# Designing a nanobody against a Bacillus halotolerans tetratricopeptide repeat protein

Target sequence: MKKGLQDAFKIGKKYLIATFHMNLGIVYRSVGQYDLSIQNLMKALQVFQEEKHIFKSKTLFNLFHVLAQKGEMNKALLYFEQGSAIVLRNNDYEYQAKFKLLKGLYFPMKMFL

Starting nanobody (VHH): QVQLQESGGGLVQAGGSLKLSCTASGLISNLQTMGWFRQIARKKREFVASILTNDGSTNYLDSVKGRFIISRDDAKNTLYLQMNSLKPEDTAVYYCAADKLILLTTKPELFSYWGQGTQVTVSS

Modelled complex:
């Protein structure tokens, strides 16, 4: 029982740190520090491995966003494809809409062809 | 900037084995995706295997599953490809590839860092 509780605290701390990295990555993107944004989002993605975890798709969305802003469109589309598939399978209608809108913003010709 | 160098290629008879190595100018622990590609003559580079740093998961081309084993040794700063039960169709130039991002892909154009290649020739 004490061992199981200690393991739960370590896991919770790991997820809190990853959430901090995800949020810091979002802030770095908003101020145009794209490499720092990507580094922090990668640290978060390393922890958010489970598909059902709400922050996995949010991290993938923000990776899609920052890579598109940086002009790395092929890598951006890779994260779009992964993230949009997850939010579809999980019935995450909010993030389904977010992925669609962002794709339209940065890939408008492909959206309408 | 990461520089990759392959070694361990050569001539081997069908059914034989080779172990390829790839060393990096920087720490491979800083690379999130590493893999092997191969190229026959002037054809496109074909995905062979990849390994992810975050969870150690591997992916293989179907025709090499069970024969090839990708591995990494961070202490030796080296990526490996153990190739067993080699067939003449495995003859190619083998390339080490890597990226700082977690890439769940078999597309060579998404990998940022490449070695120069090492020739593997499997005779019948």
């Amino acid at each position: 029982m004490k061992k199981g509780l200690q393991d739960a605290f370590k896991i919770g701390k790991k997820y809190l740190i990853a959430t901090f990295h995800m949020n810091l990555g979002i802030v770095y993107r908003s101020v145009g520090q794209y490499d720092l944004s990507i580094q922090n989002l990668m640290k978060a993605l390393q922890v958010f491995q489970e598909e059902k975890h709400i922050f996995k798709s949010k991290t993938l969305f923000n990776l899609f966003h920052v890579l598109a802003q940086k002009g790395e469109m092929n890598k951006a589309l890779l994260y779009f494809e992964q993230g949009s598939a997850i939010v579809l399978r999980n019935n995450d209608y909010e993030y389904q809409a977010k992925f669609k809108l962002l794709k339209g913003l940065y890939f408008p010709m492909k959206m309408f062809l | 900037q990461v520089q990759l160098q392959e070694s361990g290629g050569g001539l081997v008879q069908a059914g034989g084995s080779l172990k390829l190595s790839c060393t990096a100018s920087g720490l491979i622990s800083n690379l999130q995706t590493m893999g092997w590609f191969r190229q026959i003559a002037r054809k496109k580079r074909e995905f062979v295997a990849s390994i992810l740093t975050n969870d150690g998961s591997t992916n293989y081309l179907d025709s090499v599953k069970g024969r090839f084993i990708i591995s990494r040794d961070d202490a030796k700063n080296t990526l490996y490809l153990q190739m067993n039960s080699l067939k003449p169709e495995d003859t190619a130039v083998y390339y080490c590839a890597a990226d700082k991002l977690i890439l769940l892909t078999t597309k060579p154009e998404l990998f940022s860092y490449w070695g120069q290649g090492t020739q593997v020739t499997v005779s019948s």

The site on this tetratricopeptide repeat protein is mostly helical. The binder's CDR3 lays Leu101, Ile102, Leu103, Thr105 and Leu110 against a largely hydrophobic surface that includes target Met42, Leu45, Leu67 and Leu78. Binder Asp99 and Ser112 make polar contacts with target Lys75, and Gln32 in CDR1 hydrogen-bonds to target Gln46.

All structures and outcomes here are computed predictions, unverified by measurement. Numbering is sequential along each chain, with no antibody scheme applied. Every change is made in the binder, on the incumbent, meaning the best design so far.

## Isoleucine 102 to serine, leucine 104 to phenylalanine

The changes are isoleucine 102 to serine and leucine 104 to phenylalanine, and the predicted hold on the target is far looser. Ile102 packs against target Met42 and Leu45 and hydrogen-bonds through its backbone to Tyr79, while Leu104 only grazes target Leu78 and Gln82. The variant has no reliable placement. Serine probably leaves a hydrophobic patch uncovered, though phenylalanine may also contribute.

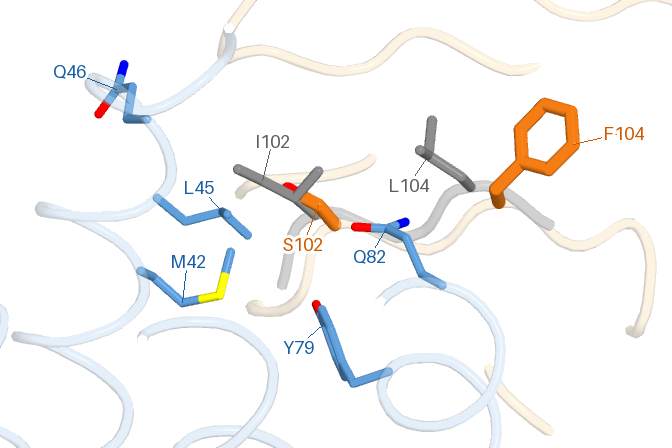
Isoleucine 102 to serine and leucine 104 to phenylalanine near target Met42, Leu45 and Gln82, with old side chains gray, new ones orange and target residues blue. Only one of the repeated predictions is pictured each time, with dashes for its possible hydrogen bonds; some don't hold up in repeat predictions, and the text doesn't count them.

## Threonine 105 to serine

The binder is changed from threonine 105 to serine, and predicted binding is impaired. Threonine rests against target Leu78, whereas serine hardly reaches it. Both carry a hydroxyl, so threonine's extra methyl group is probably what suits the leucine.

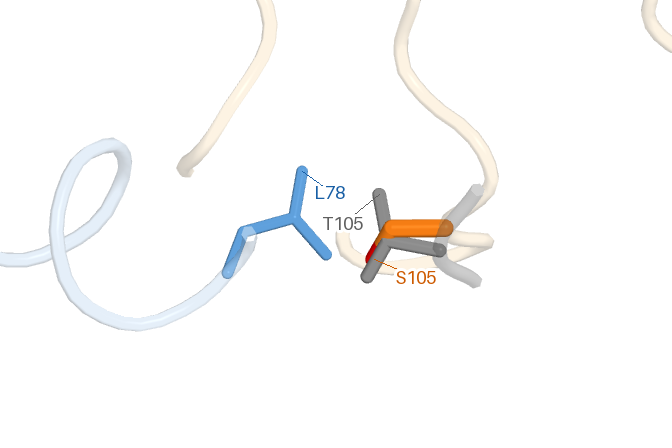
Threonine 105 to serine beside target Leu78.

## Serine 112 to tyrosine

With serine 112 to tyrosine, predicted affinity falls sharply. Serine hydrogen-bonds to target Lys75, and the variant cannot be placed with confidence. Tyrosine's hydroxyl sits beyond a bulky ring, probably too far out to serve the same purpose.

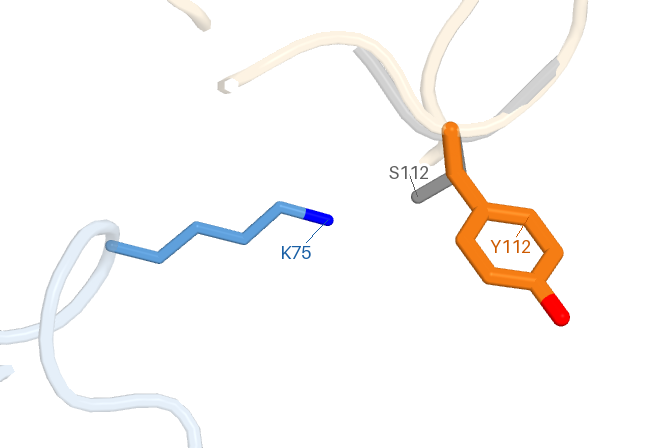
Serine 112 to tyrosine beside target Lys75, overlaid on the earlier design's pose.

## Asparagine 54 to arginine, leucine 110 to tryptophan

Asparagine 54 to arginine with leucine 110 to tryptophan: modelled binding deteriorates greatly against the incumbent. Asn54, in CDR2, skims target Gln46 and Gln49, while Leu110 packs against target Asn74, Lys75 and Leu78. No dependable pose emerges. Tryptophan may overfill leucine's space, but arginine's effect cannot be separated out.

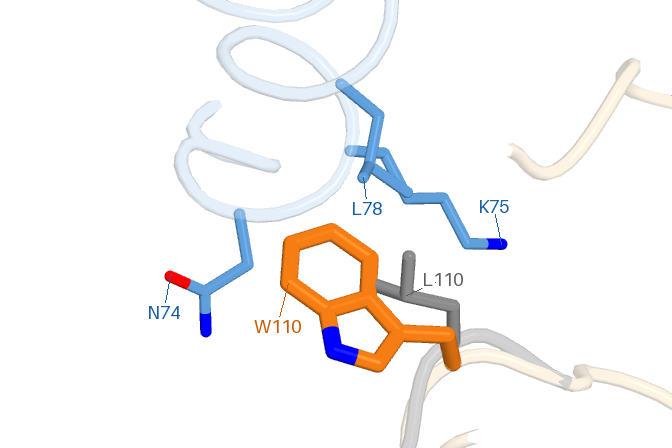
Leucine 110 to tryptophan near target Asn74, Lys75 and Leu78.

## Leucine 101 to valine

The change is leucine 101 to valine, and the predicted hold is much looser. Leucine contacts target Met42, Leu67 and Lys75, and with valine the binding arrangement becomes uncertain. Valine is also hydrophobic but is shorter and branches nearer the backbone, suggesting that reach and shape matter here.

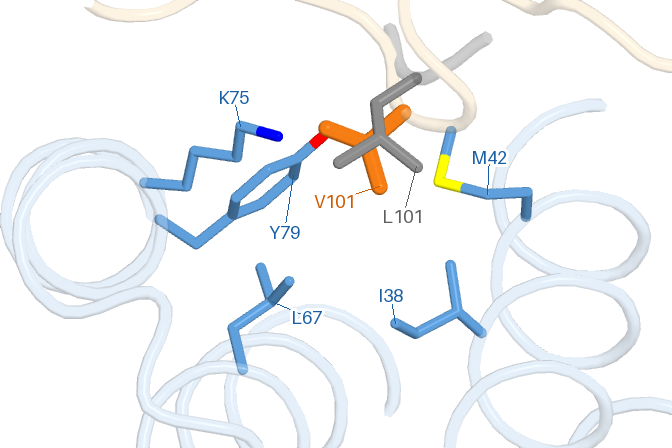
Leucine 101 to valine among target Met42, Leu67 and Lys75.

## Leucine 104 to glycine, serine 112 to aspartate

Changing leucine 104 to glycine and serine 112 to aspartate severely impairs predicted binding. The changes replace a marginal contact with target Leu78 and Gln82 and the hydroxyl that bonds to target Lys75, leaving no trustworthy pose. Aspartate could pair with lysine in principle, but may crowd the binder's Asp99. Alternatively, glycine may loosen the loop.

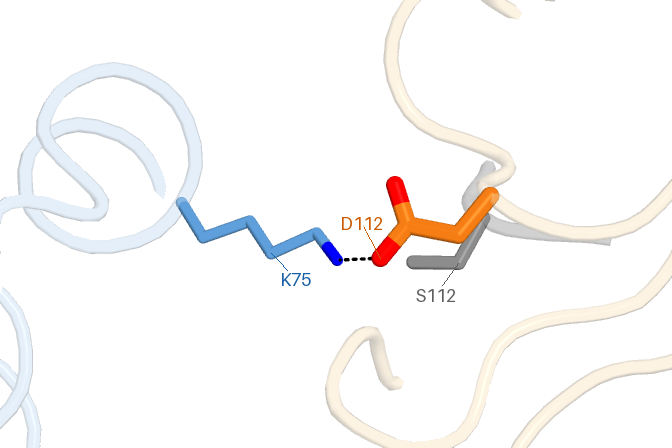
Serine 112 to aspartate beside target Lys75.

## Asparagine 54 to phenylalanine

With asparagine 54 to phenylalanine, predicted affinity rises. The ring packs against target Gln46 and Gln49, which asparagine only brushes. Glutamine's methylene groups and flat amide can both lie against an aromatic face, which plausibly explains the gain. Binder Leu101 loses its contact with target Lys75, but the variant becomes the incumbent, carrying Phe54 forward.

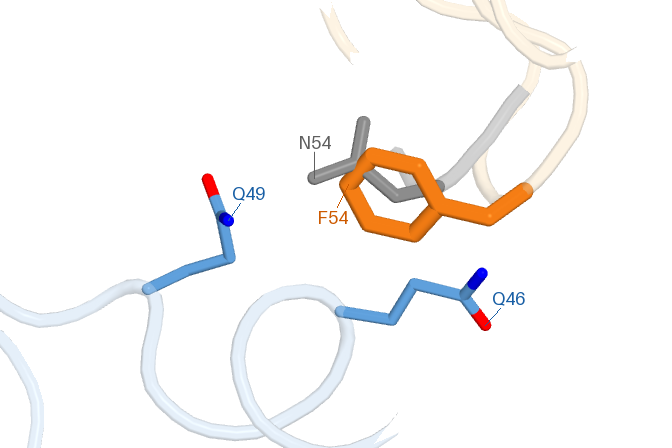
Asparagine 54 to phenylalanine beside target Gln46 and Gln49.

## Glutamine 32 to asparagine, leucine 110 to isoleucine

Glutamine 32 to asparagine with leucine 110 to isoleucine: modelled binding improves over the incumbent. The shorter Asn32 keeps the hydrogen bond to target Gln46. Position 110 stays against target Asn74 and trades Leu78 for Lys75. Binder Leu101 also regains target Lys75 and adds Tyr79, suggesting that CDR3 settles differently. Neither change can be credited alone, and both are carried forward.

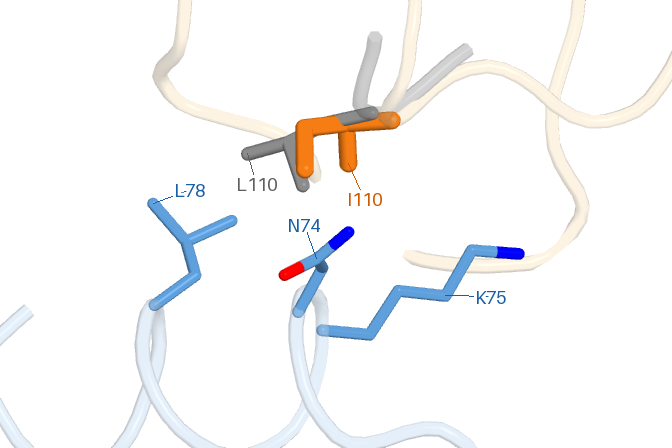
Leucine 110 to isoleucine near target Asn74, Lys75 and Leu78.

## Phenylalanine 54 to leucine, leucine 104 to methionine

The changes are phenylalanine 54 to leucine and leucine 104 to methionine, and the predicted hold is far looser. Leu54 keeps target Gln46 but loses Gln49, and Met104 gives up leucine's light touch on target Leu78 and Gln82. A flat ring may span the glutamines better than a branched chain, though either change could be responsible.

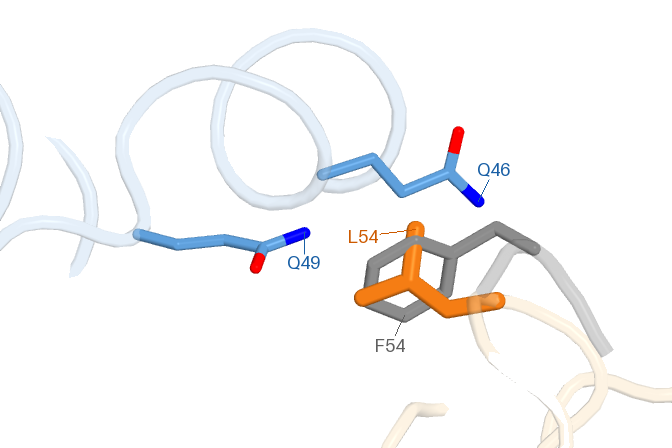
Phenylalanine 54 to leucine beside target Gln46 and Gln49.

## Phenylalanine 54 to tyrosine, isoleucine 102 to lysine

Changing phenylalanine 54 to tyrosine and isoleucine 102 to lysine badly impairs predicted binding. The incumbent's Ile102 packs against target Met42, Leu45 and Gln46, and the variant finds no convincing pose. A charge on that mostly nonpolar patch is the likelier cause, since Tyr54 preserves the ring that faces target Gln46 and Gln49.

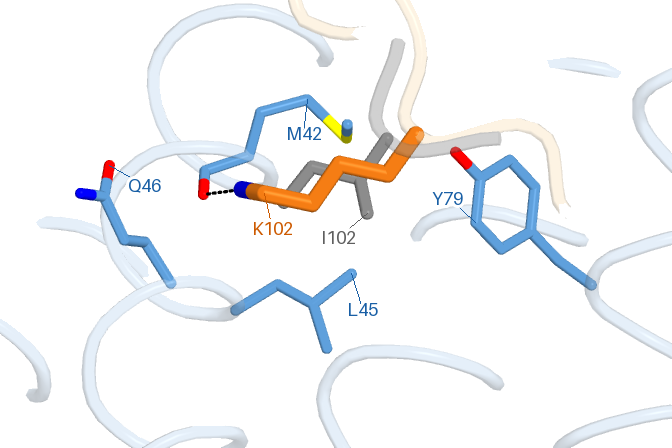
Isoleucine 102 to lysine near target Met42, Leu45, Gln46 and Tyr79.

## Phenylalanine 54 to glycine, leucine 101 to lysine

With phenylalanine 54 to glycine and leucine 101 to lysine, predicted affinity falls steeply. Glycine removes the ring from target Gln46 and Gln49, while lysine replaces a leucine lodged among target Met42, Leu67, Lys75 and Tyr79. The resulting placement is unreliable, and either lost packing or a buried charge could explain it.

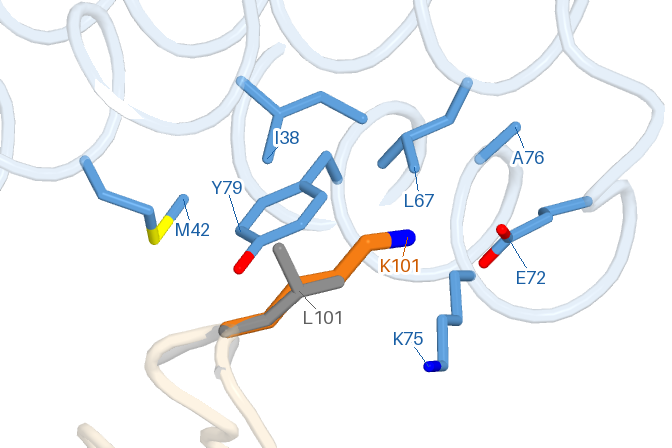
Leucine 101 to lysine near target Met42, Leu67, Lys75 and Tyr79, overlaid on the earlier design's pose.

## Aspartate 99 to asparagine, leucine 103 to phenylalanine

Aspartate 99 to asparagine with leucine 103 to phenylalanine: modelled binding deteriorates greatly. Asp99 forms a salt bridge with target Lys75, and Leu103 now only skims target Leu78 and Tyr79. The variant lacks a credible pose. Neutral asparagine cannot keep the salt bridge, a plausible cause, although the larger Phe103 may also fit poorly.

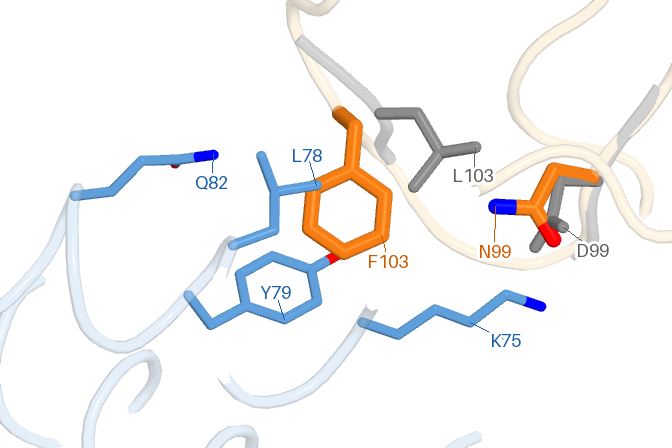
Aspartate 99 to asparagine and leucine 103 to phenylalanine near target Lys75, Leu78 and Tyr79, overlaid on the earlier design's pose.

## Asparagine 32 to glutamine, phenylalanine 54 to tyrosine

The changes are asparagine 32 to glutamine and phenylalanine 54 to tyrosine, and the predicted hold is looser. Gln32 still hydrogen-bonds to target Gln46. Tyr54 keeps the packing against target Gln46 and Gln49 and adds a hydrogen bond to Gln49. These contacts do not explain the decline, and an added hydrogen bond evidently guarantees no gain.

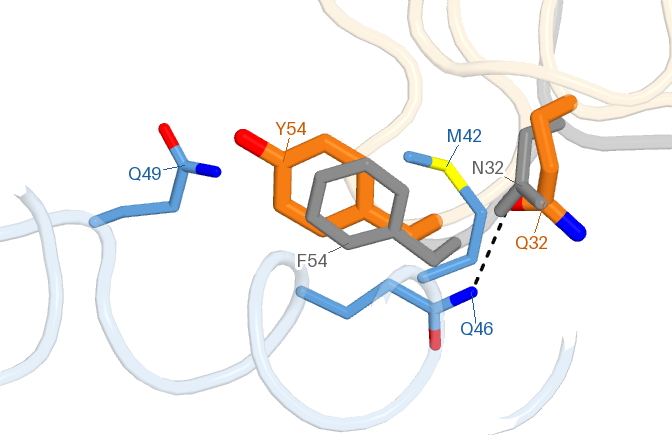
Asparagine 32 to glutamine and phenylalanine 54 to tyrosine near target Gln46 and Gln49.

## Phenylalanine 54 to leucine, isoleucine 110 to proline

Changing phenylalanine 54 to leucine and isoleucine 110 to proline heavily impairs predicted binding. Phe54 covers target Gln46 and Gln49, and Ile110 lies against target Asn74 and Lys75. The variant settles into no clear pose. Proline constrains the backbone and may distort CDR3, while leucine again removes the ring.

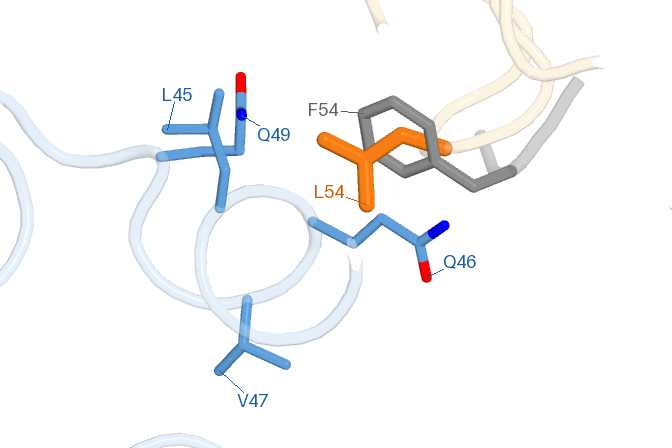
Phenylalanine 54 to leucine near target Gln46 and Gln49, overlaid on the earlier design's pose.

## Leucine 101 to lysine, isoleucine 110 to aspartate

With leucine 101 to lysine and isoleucine 110 to aspartate, predicted affinity drops sharply. Both original side chains pack against target Lys75, Leu101 also meeting Met42, Leu67 and Tyr79, and Ile110 meeting Asn74. The variant's pose is doubtful. Charges probably substitute poorly for this nonpolar packing, even with aspartate near a lysine.

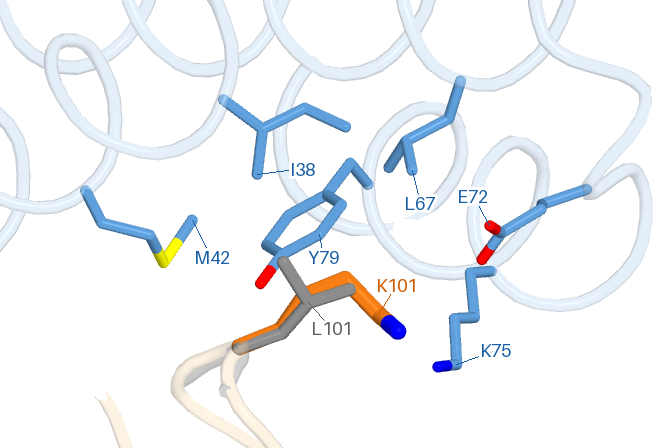
Leucine 101 to lysine near target Met42, Leu67 and Lys75, overlaid on the earlier design's pose.

## Phenylalanine 54 to tryptophan, leucine 103 to methionine

Phenylalanine 54 to tryptophan with leucine 103 to methionine: modelled binding deteriorates greatly. Trp54 retains target Gln46 and Gln49. Met103 packs against target Leu78, which leucine only grazes, but binder Thr105 loses that same residue. Thr105's lost contact may matter, though the contacts do not fully explain so large a decline.

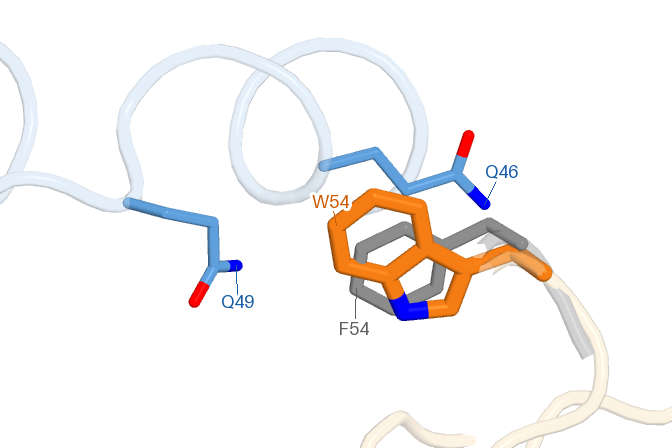
Phenylalanine 54 to tryptophan beside target Gln46 and Gln49.

## Threonine 33 to glutamate, leucine 104 to threonine

The changes are threonine 33 to glutamate and leucine 104 to threonine, and the predicted hold is tighter. Position 33 makes no lasting target contact before or after, and Thr104 only brushes target Gln82. Binder Leu103, however, now packs against target Leu78 and hydrogen-bonds through its backbone to Gln82. Binder Leu101 gains target Ile38 and loses Lys75 and Tyr79. The benefit seems indirect, perhaps through a reseated CDR3, and belongs to the pair. Both changes are kept.

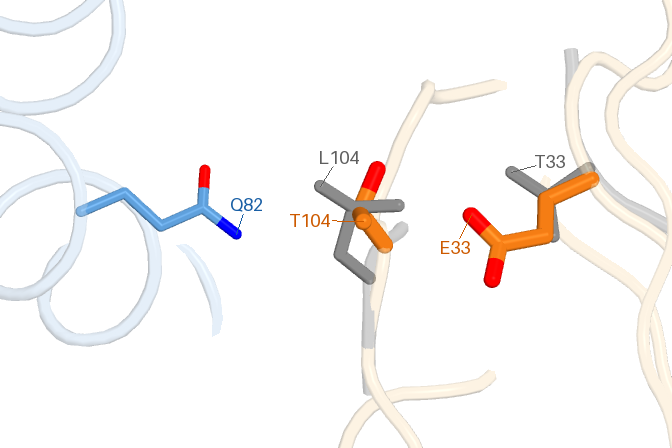
Leucine 104 to threonine and threonine 33 to glutamate, shown with target Gln82.

## The resulting design

The best design carries Asn32, Glu33, Phe54, Thr104 and Ile110. It is predicted to bind far better than the start, with a confidently modelled interface that also includes a salt bridge from binder Lys107 to target Glu81.

Final sequence: QVQLQESGGGLVQAGGSLKLSCTASGLISNLNEMGWFRQIARKKREFVASILTFDGSTNYLDSVKGRFIISRDDAKNTLYLQMNSLKPEDTAVYYCAADKLILTTTKPEIFSYWGQGTQVTVSS

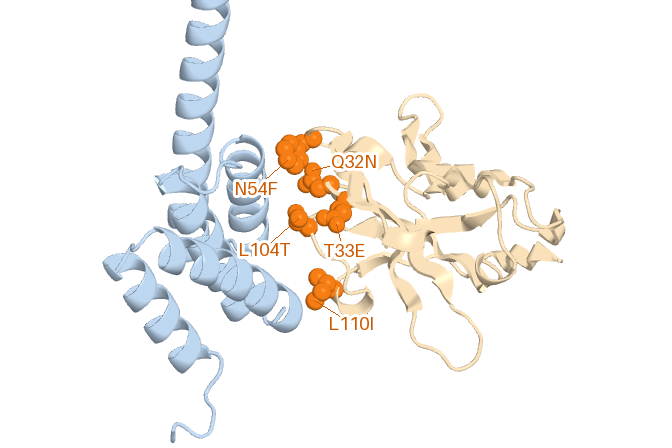
The final complex, with the target pale blue, the binder pale orange and side chains that differ from the start as orange spheres.

## What this target wants from a binder

The predictions favor a CDR3 with closely fitted nonpolar side chains: Leu101 on target Ile38 and Met42, Ile102 on Met42, Leu45 and Gln46, Leu103 and Thr105 on Leu78, and Ile110 on Asn74 and Lys75. Backbone hydrogen bonds from binder Ile102 and Leu103 reach target Tyr79 and Gln82.

Around this core, they favor keeping the binder's acidic Asp99 and small, polar Ser112 at target Lys75, and its Lys107 opposite target Glu81. In CDR2, they favor phenylalanine at position 54, across target Gln46 and Gln49.

Single changes argue against shortening binder Leu101 or Thr105, or adding bulk at Ser112. Paired changes, which give less certain evidence, argue against charges at binder positions 101, 102 and 110, neutralizing Asp99, and replacing Phe54, even with another aromatic residue.